# Reading a Nanobody Interface on Bacterial Superoxide Dismutase, One Substitution at a Time

The target has only one tryptophan, and it lies in a loop within the patch that the binder covers. Around it are acidic side chains, a lysine and several greasy residues, so a binder here has to satisfy charge and apolar surface together. The target is a bacterial superoxide dismutase, an enzyme that breaks down superoxide; the chain shown may be one domain of it. The binder is a nanobody. Every structure and every outcome below is computed; nothing has been measured at the bench.

Target sequence: MKIIAIEKEFKDVDWSNKSDILEQEARHVHGLYISEYLREIYFTEDNNAVLIMECKSLEHAKEILDELPLVKAKLIKFKIMQLNPYSGYKRIIKKDNIQEK

Starting binder sequence: QVQLVETGGGLVQPGGSLRLSCAASGFISGKIYIGWARQVPGKGLEWVSYILGDTDAKYQDSVKGRFTISRDNAKSTVYLQMNSLKPEDTAVYYCATANALEIFFGGVSSWGQGTQVTVSS

Structure prediction before any mutation:
Amino acid sequence: MKIIAIEKEFKDVDWSNKSDILEQEARHVHGLYISEYLREIYFTEDNNAVLIMECKSLEHAKEILDELPLVKAKLIKFKIMQLNPYSGYKRIIKKDNIQEK
Amino acid sequence: QVQLVETGGGLVQPGGSLRLSCAASGFISGKIYIGWARQVPGKGLEWVSYILGDTDAKYQDSVKGRFTISRDNAKSTVYLQMNSLKPEDTAVYYCATANALEIFFGGVSSWGQGTQVTVSS
């Protein structure tokens, strides 16, 4: 199942003295990439992460994200949504078993 | 979008000092590192020093005890005080930003045009 996760920072977070937890976060994100749960990661202009994930379900994706150091510390949260394939190409694909019009 | 402008480079004798300044414009998230990377002639780009907030500073081993990074929150300015300069510190110095993942892999998000530092050689 393909999932998008969009980071939301909690209001008024003080990022001073957070370099150690940010390093732990980066190590954890790297582990998710190597294990293939995380497929792609991008950052918006506001430096919010956008993750493309491959998981069993939305519940599984939430469990994975809840283990992130910044989520456990309640500094960030994610909005998650299932992504479905683009289906519009079916309108232009000709198949042998499609009857003539 | 962040724009970064470096000043303070120049020619200095070994043992001398320089202070680099970086004026940052635009929004910088509180979880973004800002600091200094350098391009040593014949070598790749390397992080020298970076800071998160105004007190959480990190340094490359070769500059520890000689260089000090600081940040003026009121002016959106980052400084690198370089003392006891050596010929091997000769490089183009770039002010740069990175998120934690980029720092972990030695990458950058944004950088300026750079300022040349030459130590008497």

Residues are numbered sequentially along each chain, not by an antibody scheme. The tryptophan is the target's W15. In the starting model, the binder's three variable loops (CDRs) share the work. In CDR1, K31 forms salt bridges with the target's E7 and E9. In CDR2, K58 pairs with the target's D20, while D56 and L52 lie along the target's K18 and S19. In CDR3, L101, F104 and F105 cover apolar and aromatic surface. Each step makes one substitution in the working design, which is the best design so far, and a change is kept only if it is predicted to improve binding.

## A100R

Once A100R is introduced, the binder is predicted to become neither tighter nor weaker, so the working design keeps A100. This CDR3 alanine makes a small apolar contact with the target's L22. The modelled arginine reaches much further: it forms a salt bridge with the target's E7, hydrogen-bonds to the backbone of N47, and lies against L22 and F43. Elsewhere, the binder's K31 gains contacts with N47 and N48, but S29 loses its contact with N47 and L52 its contact with S19. One plausible reading is that the new charge pairing is offset by these losses, though the contacts alone don't settle it.

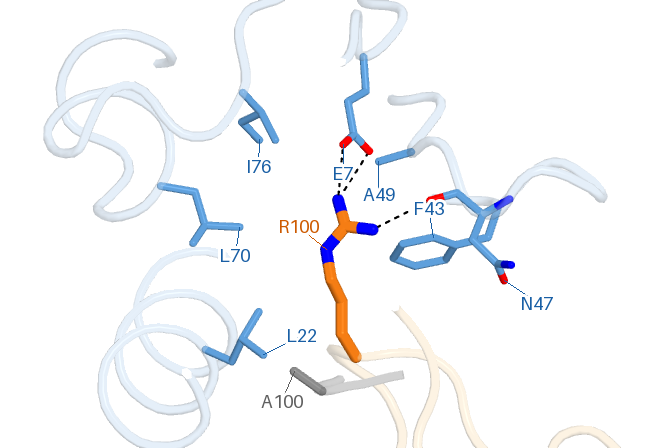
Close-up of A100R, with the old side chain in gray, the new one in orange and target residues including E7, L22, F43 and N47 in blue. Only one of the repeated predictions is pictured each time, with dashes for its possible hydrogen bonds; only those that persist from model to model count as bonds in the text.

## F105S

Due to F105S, the interaction is predicted to be undermined, and the working design keeps F105. This residue sits in CDR3, where its ring rests against the target's H30. With serine, the model gives no reliable placement, so the new contacts cannot be read. The likely reason is size and polarity: serine is small and polar, and offers little apolar surface to cover H30.

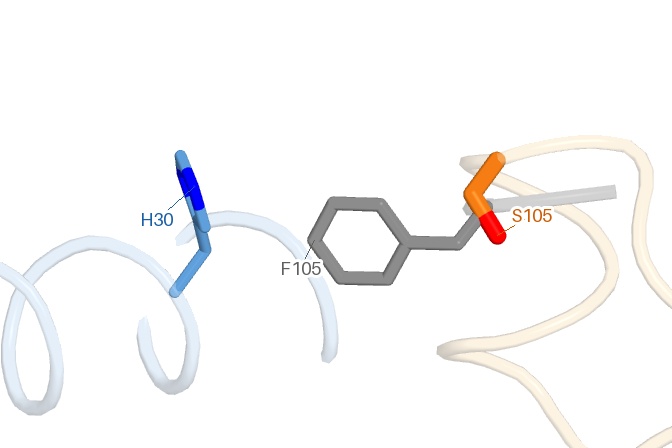
Close-up of F105S beside the target's H30.

## L52I

Scored the L52I variant; predicted verdict, detrimental. The working design keeps L52. This CDR2 leucine nestles against the target's K18, S19 and L22. Isoleucine is just as greasy and has the same number of atoms, yet the model no longer places the side chain with confidence. Since hydrophobicity barely changes, the difference probably lies in shape: isoleucine branches closer to the backbone than leucine does.

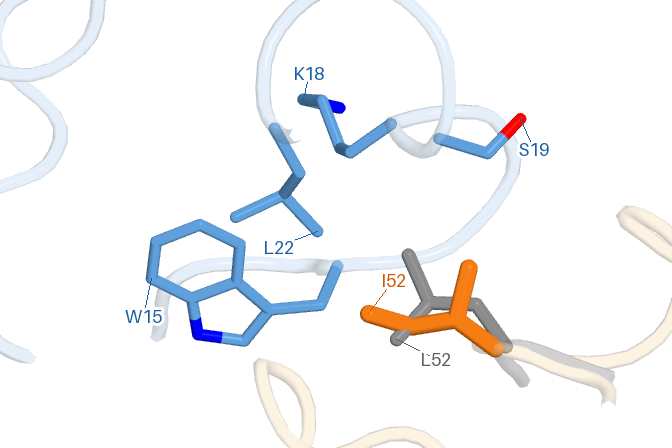
Close-up of L52I, with the target's W15, K18, S19 and L22.

## K31Y

What happens to predicted binding with K31Y is that it goes down, and K31 stays in the working design. In CDR1, K31 forms salt bridges with the target's E7 and E9 and also contacts W15 and L22. The tyrosine has no dependable modelled position. Tyrosine is large enough to make contacts but carries no positive charge, so the two glutamates probably lose the partner that balanced them.

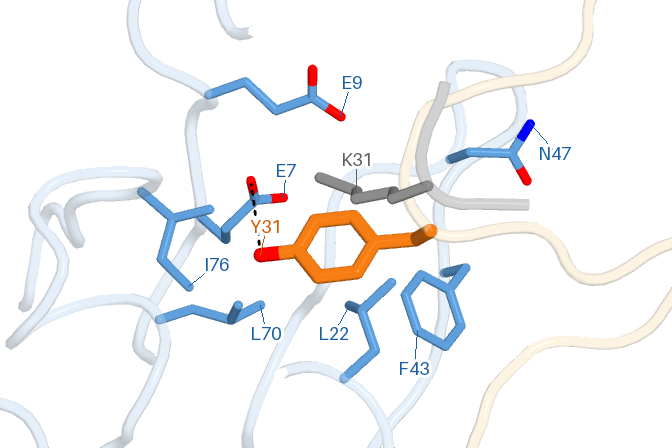
Close-up of K31Y, with target residues including E7, E9, L22 and N47.

## K58I

Log: mut=K58I vs ref=the working design -> probably worse, by prediction. The hedge matters, because this call is less certain than a plain loss. The working design keeps K58, a CDR2 lysine that forms a salt bridge with the target's D20. The model does not settle on a position for isoleucine. An uncharged, greasy side chain cannot pair with an aspartate, which is the probable cost here.

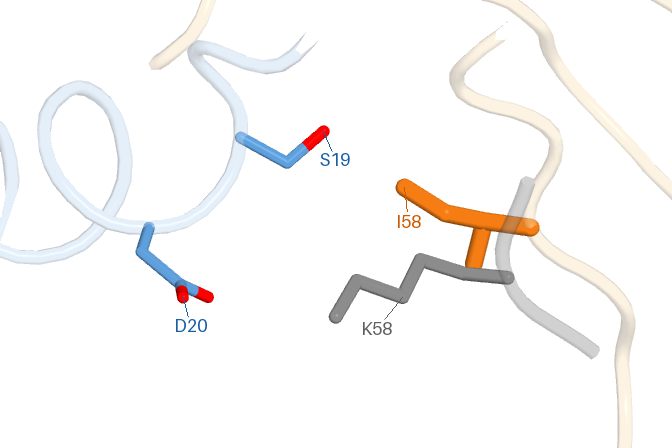
Close-up of K58I, with the target's S19 and D20.

## N99D

Once N99D is introduced, the binder is predicted to become weaker, so N99 remains. This CDR3 asparagine lies against the ring of the target's F43. Aspartate is almost the same size, but the model cannot place it reliably. What changes most is charge, and a negative side chain is probably a poorer neighbor for F43 than a neutral one.

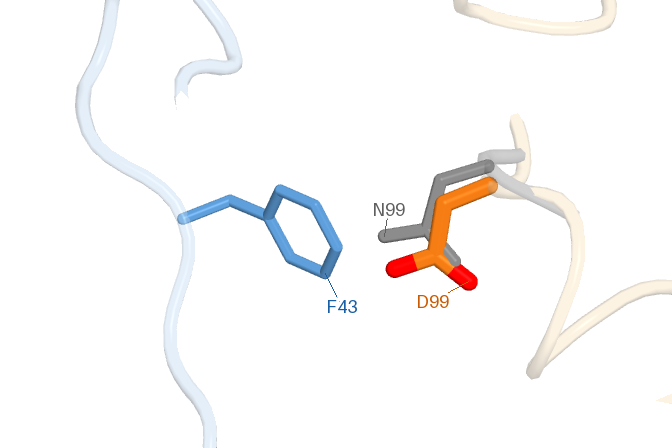
Close-up of N99D beside the target's F43.

## I32Q

Due to I32Q, the interaction is predicted to be reinforced, and by a large margin. The substitution is carried forward, and the working design now has Q32. In CDR1, I32 touches the target's N47, and Q32 touches the same residue. Elsewhere, the binder's N99 gains a hydrogen bond to N47, L101 reaches F43 and L52 reaches S16, while T55 loses its hydrogen bond to N17. A polar glutamine probably suits the polar N47 better than a greasy isoleucine does. Even so, the contact at position 32 is so little changed that it doesn't fully explain so large a gain.

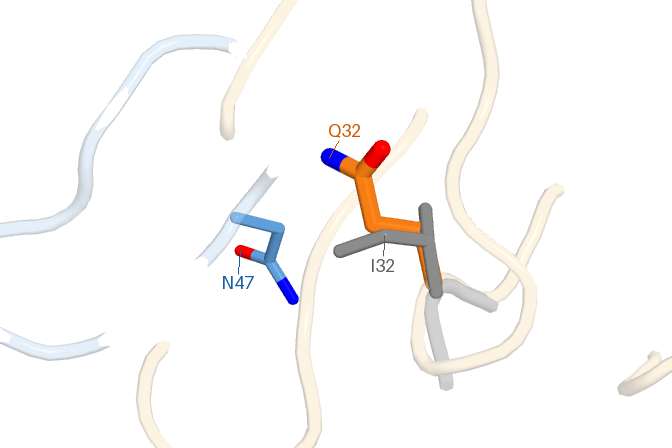
Close-up of I32Q beside the target's N47.

## F104Y

Scored the F104Y variant; predicted verdict, beneficial. It joins I32Q in the working design. F104, in CDR3, lies across the target's A26, R27 and H30. Tyrosine keeps all of that packing and adds a hydrogen bond to H30. The two side chains differ only by a hydroxyl group, so the added hydrogen bond is the likely source of the gain.

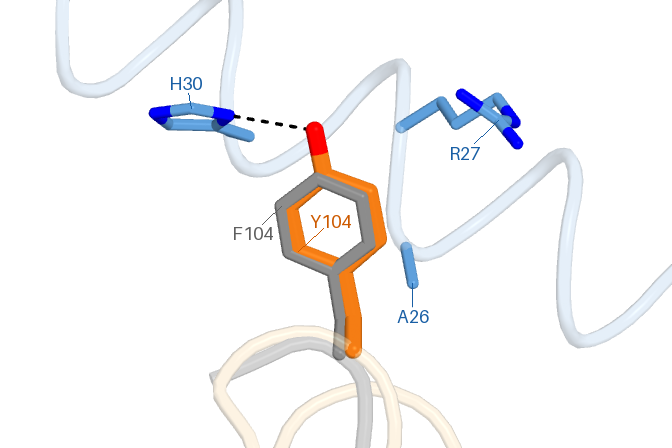
Close-up of F104Y, with the target's A26, R27 and H30.

## F105L

What happens to predicted binding with F105L is that it stays put. The working design keeps F105, since the substitution offers no advantage. In CDR3, phenylalanine and leucine both rest against the target's H30. Read beside F105S, this suggests that the position needs greasy bulk more than it needs an aromatic ring.

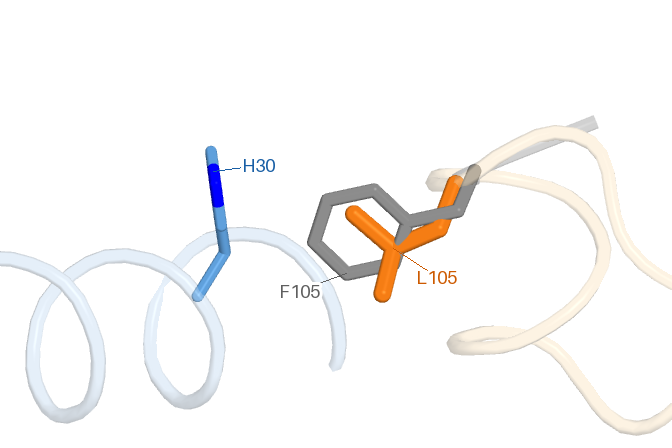
Close-up of F105L beside the target's H30.

## Y33F

Log: mut=Y33F vs ref=the working design -> better, by prediction. F33 is carried forward alongside Q32 and Y104. In the working design, the CDR1 residue Y33 lies against the target's S19; F33 keeps that contact and adds L22. Nearby, the binder's K31 gains a hydrogen bond to N48, Y50 gains one to E23, and D56 gains one to the backbone of K18. In exchange, F27 loses its contact with D46 and S29 its contact with N47. Without the hydroxyl, the ring is less polar, which probably suits the greasy L22.

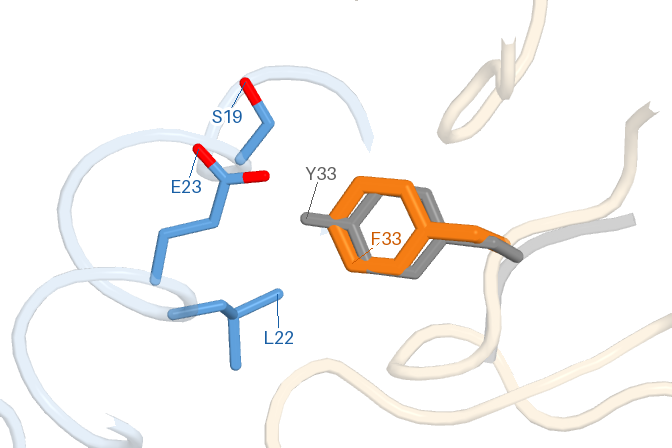
Close-up of Y33F, with the target's S19, L22 and E23.

## D56N

Once D56N is introduced, the binder is predicted to become weaker, and D56 is retained. This CDR2 aspartate hydrogen-bonds to the backbone of the target's K18 and S19 and to the side chain of S19, and it also lies against N17 and S19. Asparagine keeps only the hydrogen bond to S19. The two side chains are close in size, so the missing negative charge is the likeliest reason that the rest of the network falls away.

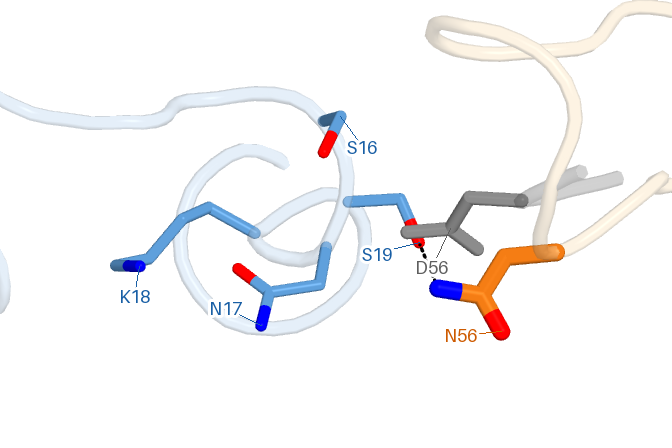
Close-up of D56N, with the target's S16, N17, K18 and S19.

## L52P

Due to L52P, the interaction is predicted to be badly undermined, and L52 stays. In the working design, this CDR2 leucine now touches the target's W15, S16, K18, S19 and L22. Proline touches only S19. There are some gains elsewhere: S29 contacts N47, T55 hydrogen-bonds to N17, and the backbone of D56 hydrogen-bonds to S19. They do not make up the predicted loss. Proline is compact and rigid, so it probably cannot cover the apolar surface that leucine reaches.

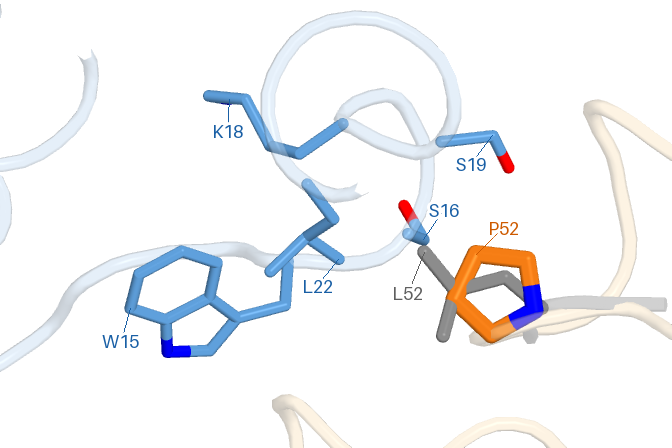
Close-up of L52P, with the target's W15, S16, K18, S19 and L22.

## L101P

Scored the L101P variant; predicted verdict, strongly detrimental. The working design keeps L101. This CDR3 leucine sits among the target's A26, V29, I41 and F43, a distinctly greasy neighborhood. The proline variant has no trustworthy modelled pose, so its contacts cannot be compared directly. Proline has less apolar reach than leucine and restricts the backbone, and either property could plausibly disturb this contact.

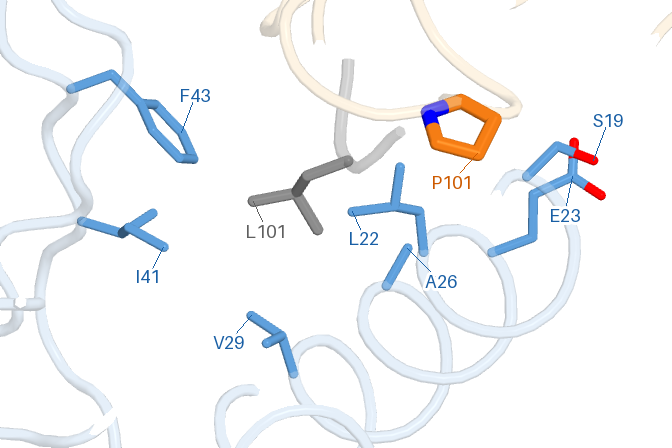
Close-up of L101P, with the variant laid onto the earlier design's pose and target residues including A26, V29, I41 and F43.

## L52S

What happens to predicted binding with L52S is that it goes down sharply, so L52 is kept. The leucine's broad contact, from the target's W15 to L22, shrinks to a faint touch on W15. Serine is both smaller and more polar, and it probably leaves the greasy part of this surface uncovered.

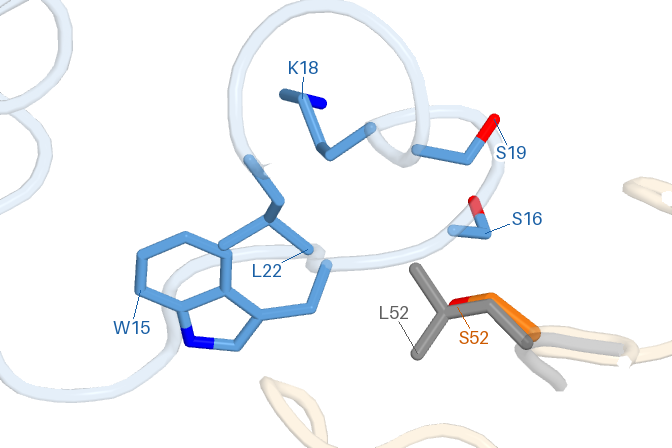
Close-up of L52S, with the target's W15, S16, K18, S19 and L22.

## Y50L

Log: mut=Y50L vs ref=the working design -> worse, by prediction. Y50 stays. This CDR2 tyrosine lies against the target's E23 and hydrogen-bonds to it, whereas L50 makes no lasting contact with the target. The binder's F27 and S29 regain contacts with D46 and N47, but K31 loses its packing against E9, F33 loses L22 and L52 loses S16. Leucine's side chain cannot form hydrogen bonds, so it is probably a poor partner for a charged glutamate.

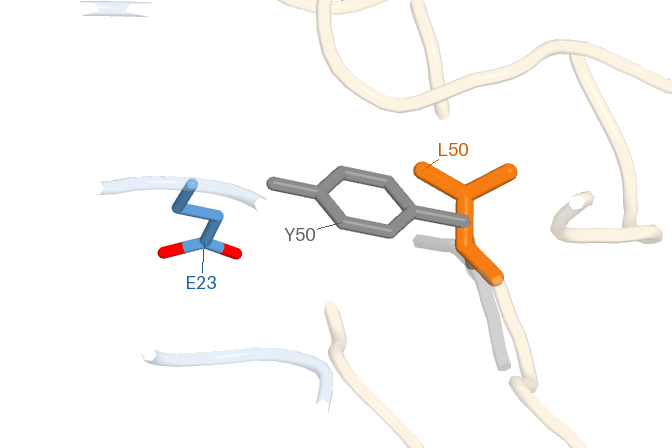
Close-up of Y50L beside the target's E23.

## L52G

Once L52G is introduced, the binder is predicted to become much weaker, and the working design keeps L52. Glycine leaves only a marginal contact with the target's S19, and the binder's D56 loses its hydrogen bond to S19 as well. With no side chain at all, position 52 probably cannot fill the space that leucine occupies.

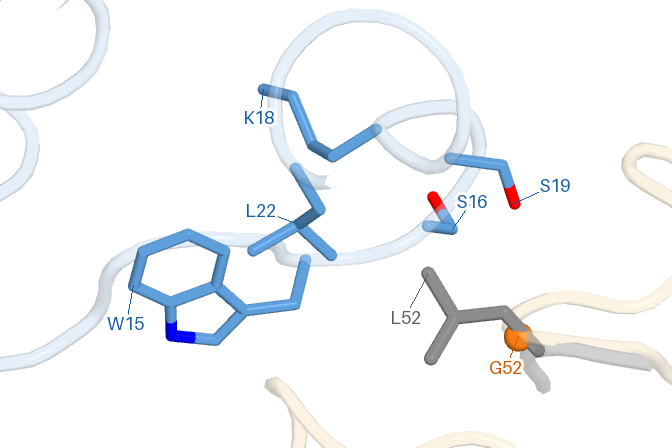
Close-up of L52G, with the target's W15, S16, K18, S19 and L22.

## The design that results

The overall best design carries I32Q, F104Y and Y33F, and it is predicted to bind far better than the starting binder.

Final binder sequence: QVQLVETGGGLVQPGGSLRLSCAASGFISGKQFIGWARQVPGKGLEWVSYILGDTDAKYQDSVKGRFTISRDNAKSTVYLQMNSLKPEDTAVYYCATANALEIYFGGVSSWGQGTQVTVSS

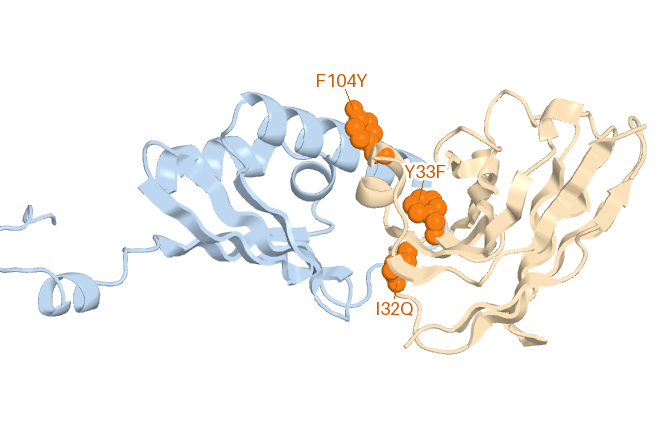
The whole final complex, with the target in pale blue, the binder in pale orange and the side chains that differ from the start as orange spheres.

## What this target wants from a binder

The predictions favor greasy side chains of the right shape at two positions. Position 52 wants leucine: isoleucine is predicted to be weaker there, and proline, serine and glycine much weaker. Position 101 also favors leucine over proline, among the target's A26, V29, I41 and F43. Position 105 needs apolar bulk against H30, and phenylalanine and leucine serve about equally well where serine does not.

Charge should be matched to the target. Lysine at position 31 answers E7 and E9, and lysine at position 58 answers D20, though the evidence at 58 is less certain. Aspartate at position 56 holds the stretch from N17 to S19 better than asparagine does. At position 99, by contrast, neutral asparagine is favored over aspartate. An added charge is not automatically useful either: arginine at position 100 gains a salt bridge with E7 but no predicted advantage.

Small changes in polarity matter as well. The predictions favor glutamine over isoleucine at position 32, beside N47, and phenylalanine over tyrosine at position 33, near S19 and L22. Tyrosine is preferred at position 104, where it can hydrogen-bond to H30, and at position 50, where it meets E23. A hydroxyl group therefore seems to help where it finds a polar partner, and to be dispensable where the ring mainly packs.

What to avoid, on this evidence, is trimming or stiffening the leucines, removing charges that already have partners, and placing a negative charge beside F43. Each substitution was tried in only one version of the design, so these preferences could shift in another.